# Designing a minibinder against a CID domain-containing protein

The target was a CID domain-containing protein from Mesangiospermae.

Target sequence: MSTGFSAEIFVQKLAKLNIAQQSIETLSHWCIFHHRCCQEVVDIWNKDFHSAPQERKISLLYLANDIMQNSKKDGMRYIHEFLKVIAAALDDLFTNGDDFGRNVVKRLVRETYSCFYYLIL

Starting binder: DREIYKAAFRQNFFNSIIIAENEEEFKEVIKEYKELFETLSKVYPEFTEEFFEEVKKEAKELFKKLEKRRKEKEKQ

Backbone model:
């Protein structure tokens, strides 16, 4: 089916991911369109994260954040899946990253707190 | 589902502990999440005192493990 999810296509799209807002948003929207495959998307994301250099880890974290924030209207599927992996990813970058990477983690933790607060209250 | 709200609360709490680099920052996280818990408990009955005390205990244990890991890294 031409609209079906393909892990190979996702891997190719991830390889092109960069920190630019348009790059993040475009891939995020694609992932959200395929929300029925959220478990496989998050598993591939996680594998890529843990083999990536810091700049790529940062792009992947911004992608995860954008997916979680923008997928809420389609249910909590991505939030459920990312909750399983996001703590380990944040710990990895915070522990092993330089000052820039550590500050990115701090910013994302604060942004995620705010998103959670306004989502449920 | 309200169970996801509890899971997200717990995970956000732990993420904040991960980036707490000293006792002062740890205490600030505890204070922030106690205040958040108090707000949530007024709206959602699933946010019980028992739940918060359990998560807080886990957060304290996590912080102790992270401090130990940092001290081991400083020796290297």
């Amino acid at each position: 089916m031409s609209t079906g999810f393909s892990a190979e296509i996702f891997v190719q799209k991830l390889a092109k991911l960069n920190i630019a807002q348009q790059s993040i948003e475009t891939l995020s929207h694609w992932c959200i369109f395929h929300h029925r495959c959220c478990q496989e998307v998050v598993d591939i994301w996680n594998k890529d994260f843990h083999s990536a250099p810091q700049e790529r880890k940062i792009s992947l974290l911004y992608l995860a954040n954008d997916i979680m924030q923008n997928s809420k209207k389609d249910g909590m599927r991505y939030i459920h899946e990312f909750l399983k992996v996001i703590a380990a990813a944040l710990d990895d970058l915070f522990t092993n990253g330089d000052d820039f990477g550590r500050n990115v983690v701090k910013r994302l933790v604060r942004e995620t707190y705010s998103c959670f607060y306004y989502l449920i209250l | 589902d309200r169970e996801i709200y509890k899971a997200a609360f717990r995970q956000n709490f732990f993420n904040s502990i991960i980036i707490a680099e000293n006792e002062e920052e740890f205490k600030e996280v505890i204070k922030e999440y106690k205040e958040l818990f108090e707000t949530l408990s007024k709206v959602y009955p699933e946010f019980t005192e028992e739940f918060f005390e359990e998560v807080k205990k886990e957060a304290k244990e996590l912080f102790k493990k992270l401090e130990k890991r940092r001290k081991e890294k400083e020796k290297q």

All structures and binding effects described here were inferred by computation, not observed in experiments.

## Helix 1 and the supporting helices

Trial 1 applied Y5Q/L66G to the starting binder, the initial parent sequence. Binder Y5, in helix 1, lay against target I120, while L66, in helix 3, grazed target D91. The pair was strongly disfavored by the calculation and was dropped. Q5 still touched I120 and hydrogen-bonded to its backbone, but the binder shifted, losing contacts with target M76 and L90. Losing the aromatic ring or placing flexible glycine in a helix could have been responsible.

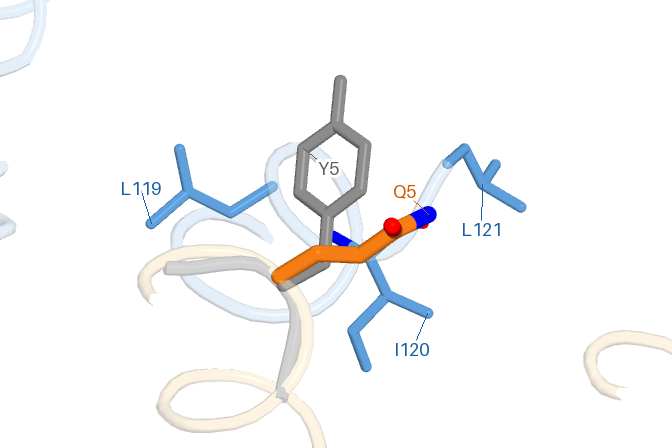
Y5Q near target L119, I120 and L121, with the old binder overlaid on the new pose (old side chain gray, new orange, target residues blue). These views use one predicted model apiece and draw its polar contacts as dashes; the discussion ignores those that don't recur across predictions.

Trial 2 made Y5F/Q11E/T48S. Y5 touched target I120, Q11 touched target L83, and the loop residue T48 had no stable partner. The ranking was essentially unchanged, and the parent sequence stayed. In a shifted pose, F5 met target H80 and L119, while E11 only brushed target A87 and A88. A ring without the hydroxyl may suffice at position 5.

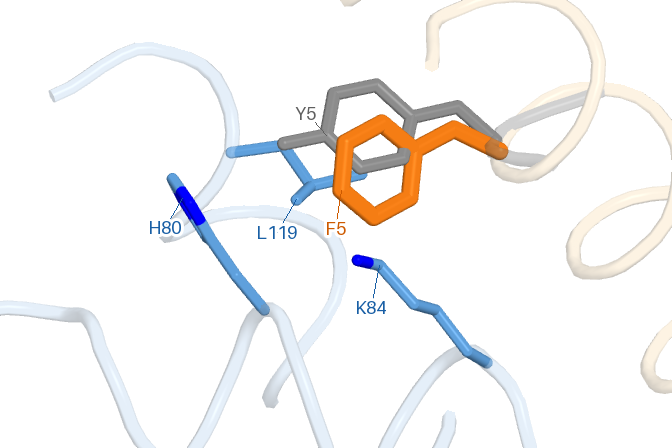
Y5F near target H80, K84 and L119, with the old binder overlaid on the new pose.

Trial 3 introduced I4V/I18V/E32F. I4 rested against target M76, I79 and H80, I18 against target A87 and D91, and E32, in helix 2, against target Y113. The variant ranked far lower and was discarded. It could not be placed reliably on the target, so contacts offered no explanation, although shortening both isoleucines might have loosened the packing.

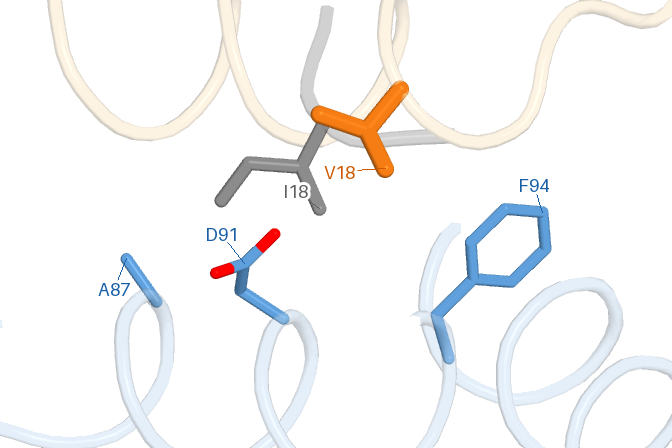
I18V beside target A87, D91 and F94.

## The central hydrophobic patch and its surroundings

Trial 4 tested N12Q/L36V. N12 contacted target F116, and L36 spanned target Y113, F116 and Y117. The modelled interface deteriorated, and neither edit was kept. Q12 touched target T112 and hydrogen-bonded to the backbone of target V109, while V36 retained Y113 and Y117. Both positions had let go of F116, which plausibly outweighed the new bond.

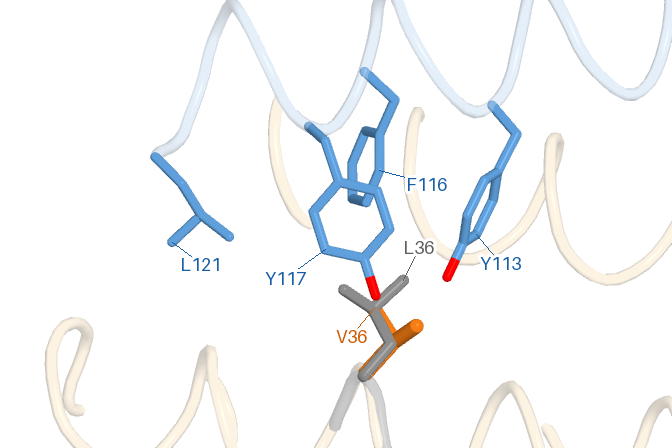
L36V among target Y113, F116, Y117 and L121.

In trial 5, S16D/L66N changed marginal contacts, those of S16 with target V109 and of L66 with target D91. The edits were predicted to weaken binding greatly and were rejected. No dependable pose emerged. A charge near nonpolar V109 may have been costly, as may the loss of a helix-favoring leucine.

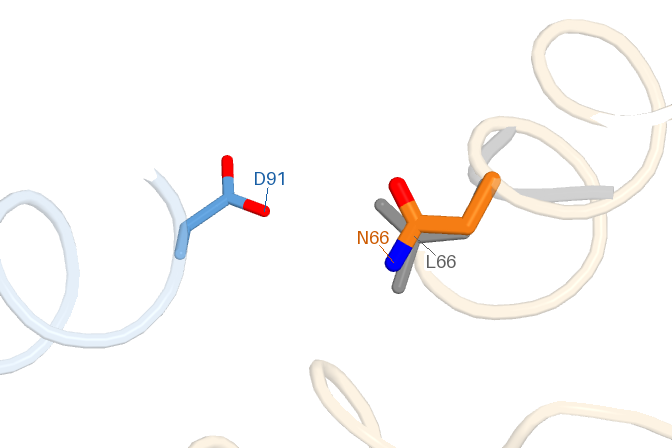
L66N near target D91, with the variant overlaid on the earlier design's pose.

Trial 6 combined A8Y/Y33K/Y44I. A8 touched target F116, Y33 touched target Y113, and Y44 lay against target I120 and hydrogen-bonded to its backbone. This design ranked lower and was set aside. Y8 reached widely, to target I79, L83, F116, Y117 and I120, but K33 and I44 disengaged, and binder L36 lost target Y113 and F116. Those losses probably exceeded any gain at position 8.

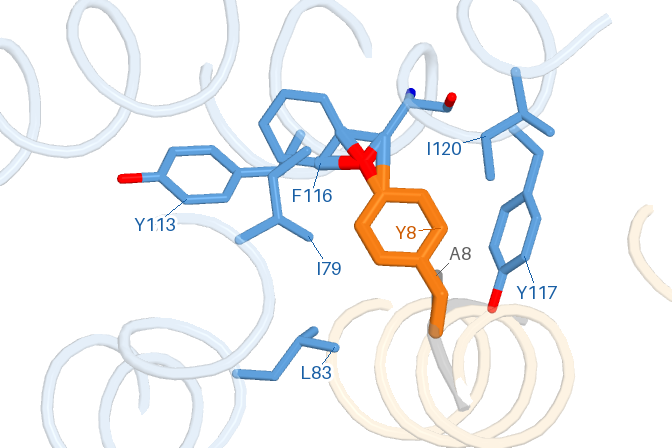
A8Y among target I79, L83, F116, Y117 and I120.

Trial 7 made F9R/R70Q, where F9 had leaned on target F116 and R70 had skimmed target F94. The calculation strongly disfavored the pair, leaving the parent sequence in place. The binding pose was uncertain. Exchanging an aromatic ring for a charge beside F116 was a plausible cause, though R70Q was not tested separately.

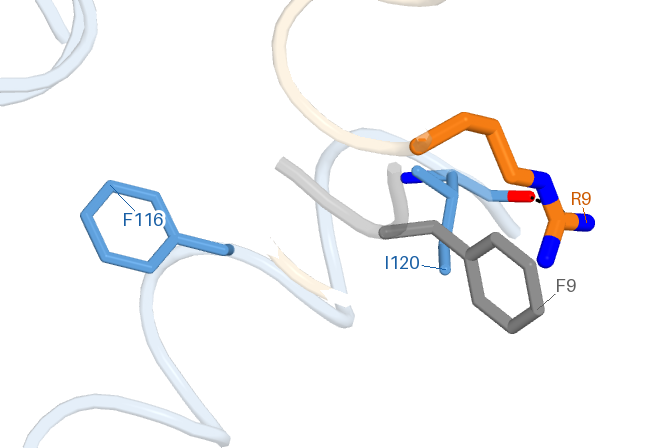
F9R next to target F116 and I120.

Trial 8 brought in I4L/S16I/E32M. I4 met target M76, I79 and H80, S16 lightly touched target V109, and E32 met target Y113. The variant ranked much worse and was dropped. Without a trustworthy pose the cause remained unclear, but adding hydrophobic side chains was evidently not enough in itself.

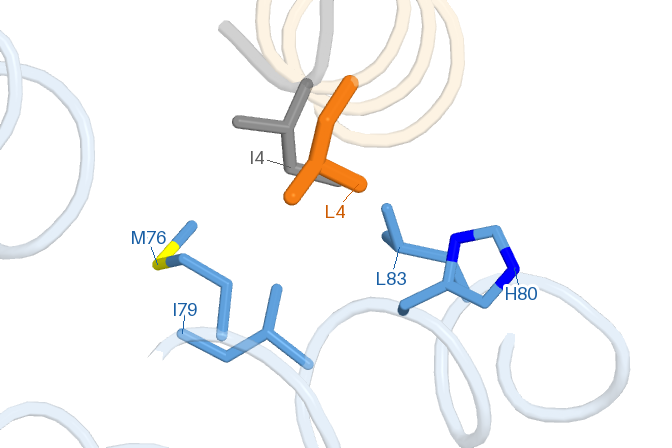
I4L beside target M76, I79, H80 and L83.

Trial 9 tested A8K/N15I. A8 faced target F116, and N15 lay against target L90 and V109. Binding was predicted to weaken sharply, so both edits were discarded. The model found no convincing arrangement of the chains. Lysine may have been hard to bury near F116, and isoleucine, which branches close to the backbone, may have fitted poorly at position 15.

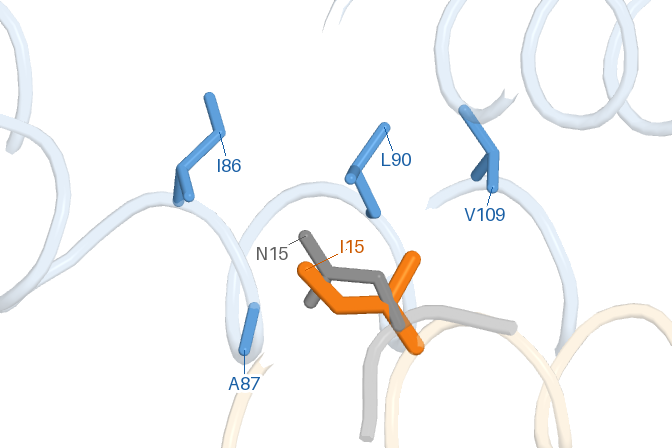
N15I near target I86, A87, L90 and V109.

Trial 10 tested A8L/I19V. A8 faced target F116, and I19 lay against target F94, K106 and V109. The modelled interface improved, and this variant became the parent sequence. L8 bridged target I79, L83 and F116, while V19 kept F94 and K106 but lost V109. Binder N12 also gained hydrogen bonds to target T112 and the backbone of target Y113. Leucine plausibly filled nonpolar space that alanine had left empty, although the effects of the two edits were not separated.

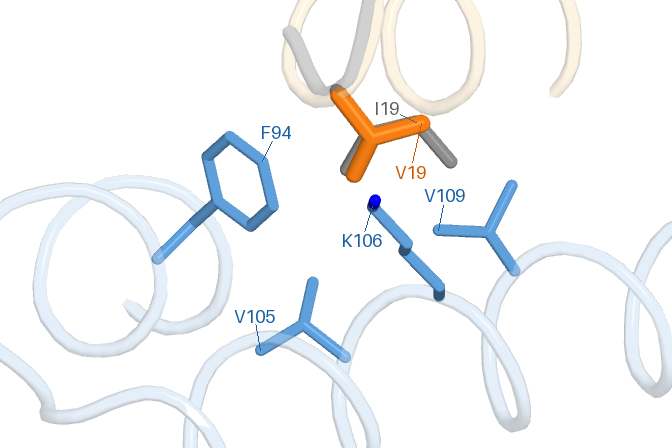
I19V beside target F94, V105, K106 and V109.

## The binder's N-terminal end and helix 2

Trial 11 applied Y5K/A7E/E32K to the new parent sequence. Y5 touched target I120, A7 grazed target L83, and E32 touched target Y113 and now formed a salt bridge with target R110. The variant ranked worse and was not retained. K5 and E7 kept the same partners, and K32 kept Y113, but the salt bridge vanished, as did binder N12's hydrogen bond to target T112. These losses, or that of the ring at position 5, may have mattered.

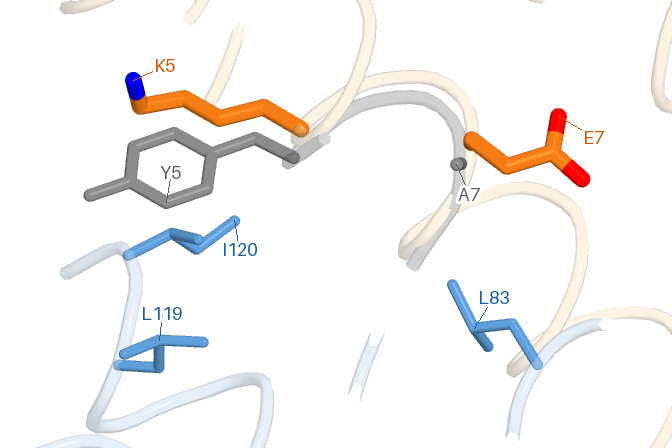
Y5K and A7E near target L83, L119 and I120.

Trial 12 made I4L/Y33Q/T39K. In the parent sequence, these positions contacted target H80, Y113 and L121, respectively. The modelled interface deteriorated severely, and the edits were dropped. L4 moved to target M76, Q33 had no lasting contact, and K39 scarcely reached L121. Binder F9 also lost target F116, and N12 lost its hydrogen bonds, suggesting that both helices had loosened their hold.

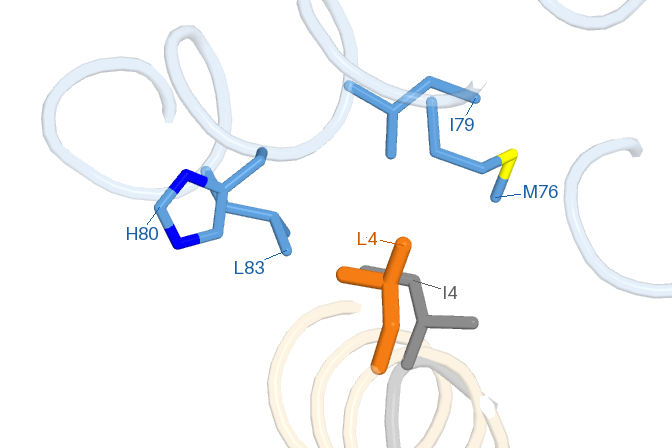
I4L with target M76, I79, H80 and L83.

Trial 13 introduced L8A/T39E/Y44K. L8 contacted target I79, L83 and F116, T39 touched target L121, and Y44 held target I120 through packing and a backbone hydrogen bond. The result ranked far below the parent sequence, which stayed. A8 reached only F116, and K44 touched I120 without the bond. E39 gained a hydrogen bond to target Y117, apparently too little to offset those losses.

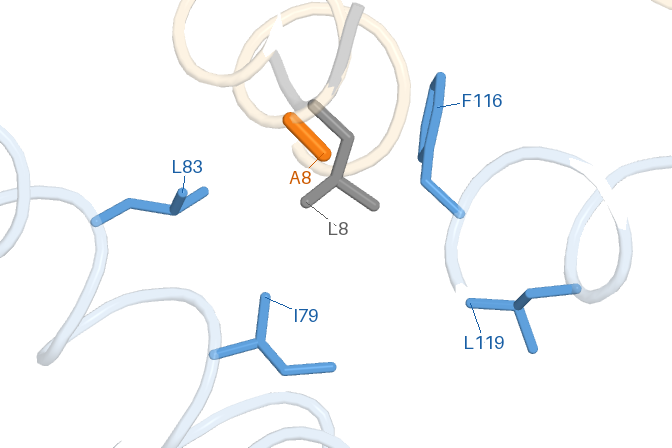
L8A among target I79, L83, F116 and L119.

In trial 14, I4M/L66N replaced I4, which touched target H80, and L66, which brushed target D91. The calculation disfavored the change, and it was not carried forward. M4 reached target M76 as well as H80, while N66 made no persistent contact. The contacts hardly explained this, though L66 might have supported the binder's own fold.

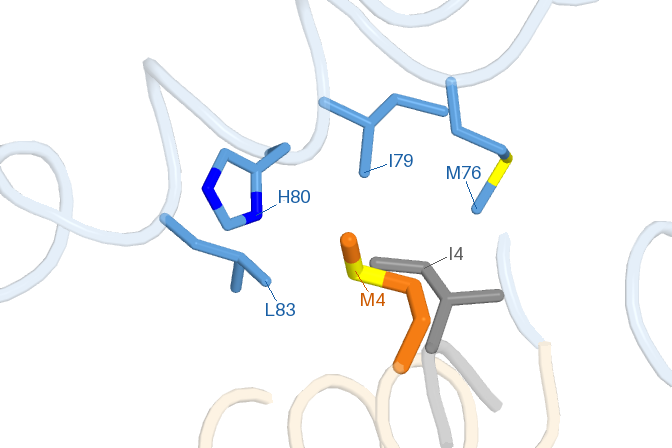
I4M beside target M76, I79, H80 and L83.

Trial 15 combined Y5K/E32K/T48S. Y5 rested on target I120, E32 engaged target R110 and Y113, and T48 had no regular partner. These edits were predicted to weaken binding and were left behind. As in trial 11, the lysines kept I120 and Y113, but the salt bridge and binder N12's bond to target T112 disappeared. The repetition pointed toward the shared Y5K/E32K pair.

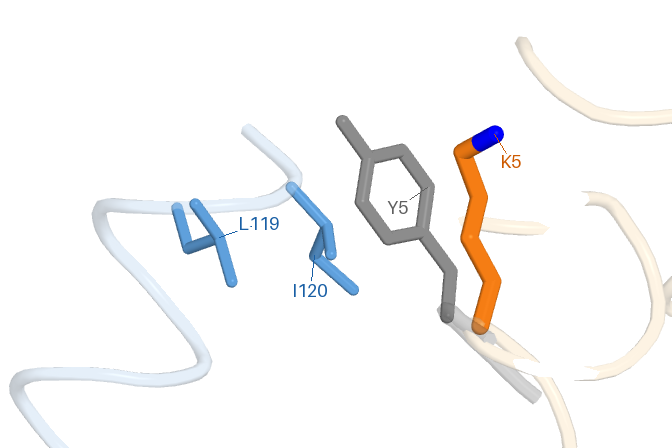
Y5K next to target L119 and I120.

## Along the binding face of helix 1

Trial 16 made N15L/E24K/E32K. N15 touched target L90 and V109, E24 had no stable target contact, and E32 engaged target R110 and Y113. The variant ranked higher and became the parent sequence. L15 added target A87 to its partners, K24 stayed unengaged, and K32 kept only Y113. Binder Q11 gained a hydrogen bond to the backbone of target L83, V19 regained target V109, and N12 exchanged its bond to target T112 for packing.

Leucine probably suited this nonpolar surface better than asparagine, although no trial isolated it. Because E32K was accommodated here, Y5K became the likelier liability in trials 11 and 15.

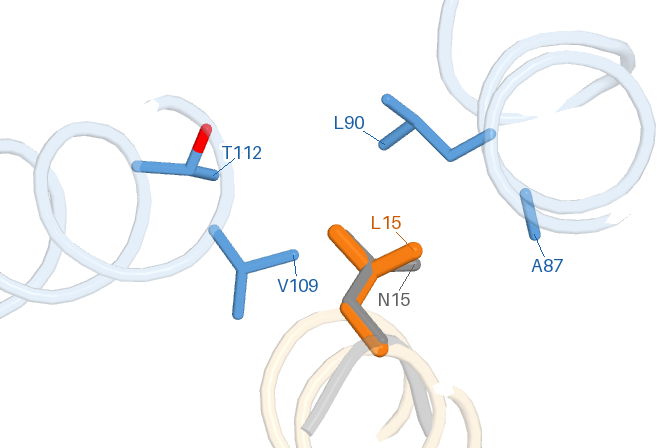
N15L among target A87, L90, V109 and T112.

Trial 17 tested I4M/N12G. I4 now touched target M76, while N12 lay against target T112 and F116 and hydrogen-bonded to the backbone of target Y113. The pair was heavily disfavored by the calculation and was rejected. M4 added target H80, but G12 merely skimmed target S114, and binder L8 and K32 lost target I79 and Y113, respectively. Glycine removed a central side chain and may also have destabilized the helix.

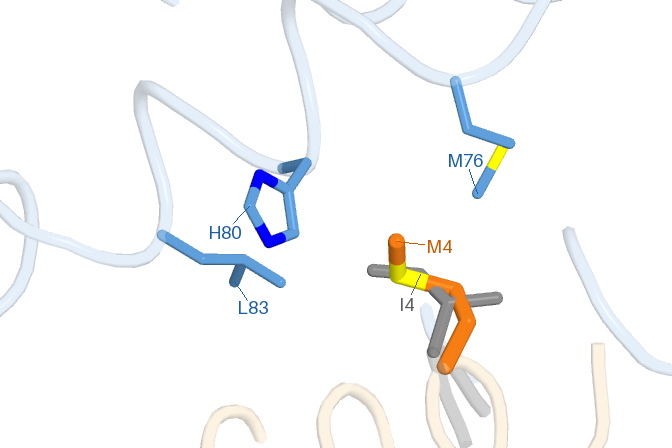
I4M near target M76, H80 and L83.

Trial 18 introduced Y5K/S16L. Y5 covered target L119 and I120, and S16 just reached target V109. The design ranked far worse, and the parent sequence stood. K5 only hydrogen-bonded to the backbone of I120, while L16 met target Y113. Binder L8 traded target I79 for L119 and I120, F9 lost target F116, and N12 lost target T112. The missing ring or the added bulk may have unsettled the packing of helix 1.

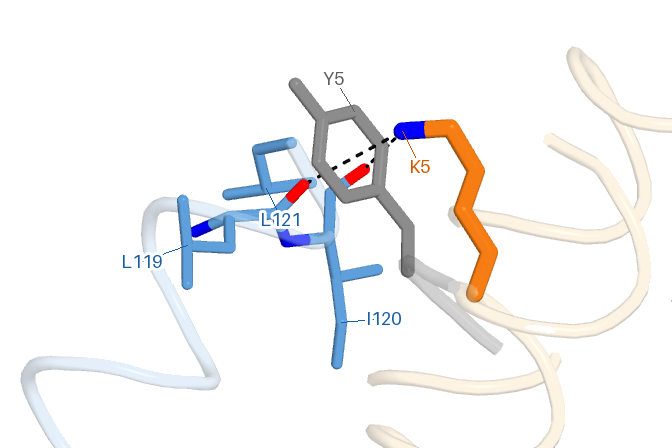
Y5K beside target L119, I120 and L121.

## The interface as a whole

The best design came from trial 16. It carried A8L/N15L/I19V/E24K/E32K, ranked far better than the starting binder, and had a confidently predicted interface.

Final binder: DREIYKALFRQNFFLSIIVAENEKEFKEVIKKYKELFETLSKVYPEFTEEFFEEVKKEAKELFKKLEKRRKEKEKQ

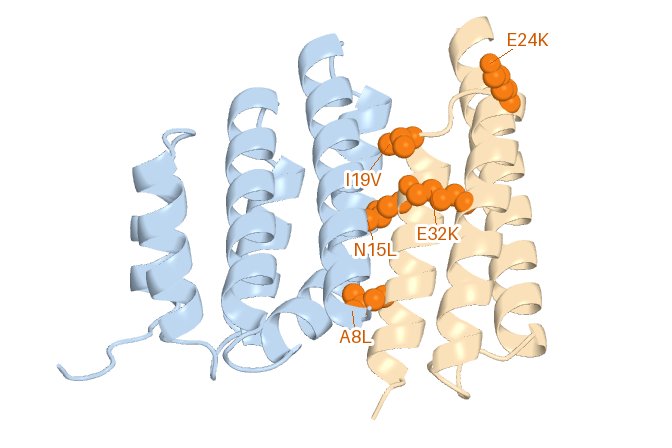
The final complex, with the target pale blue, the binder pale orange, and side chains that differ from the start as orange spheres.

The predictions favored a helix 1 that matched the target's nonpolar surface, with leucine at position 8 against target I79, L83 and F116, and leucine at 15 against target A87, L90 and V109. Around these, they favored retaining isoleucine at 4, aromatic rings at 5 and 9, a hydrogen-bonding asparagine at 12 and a small serine at 16. Valine sufficed at 19.

Beyond helix 1, the preferred design kept Y33 and L36 against target Y113, T39 and L40 against target L121, and Y44 bonded to the backbone of target I120. Binder E21 and R69, which were never varied, formed salt bridges with target K106 and D91, respectively. The bridge from position 32 was dispensable.

The calculation disfavored variants that put charges at binder positions 5, 8, 9 or 16, introduced glycine into a helix, or replaced Y33, Y44 or L66. Since edits always came in groups, these preferences remained inferences. Overall, the predictions favored extending well-fitted hydrophobic contact while preserving the existing packing around target F116.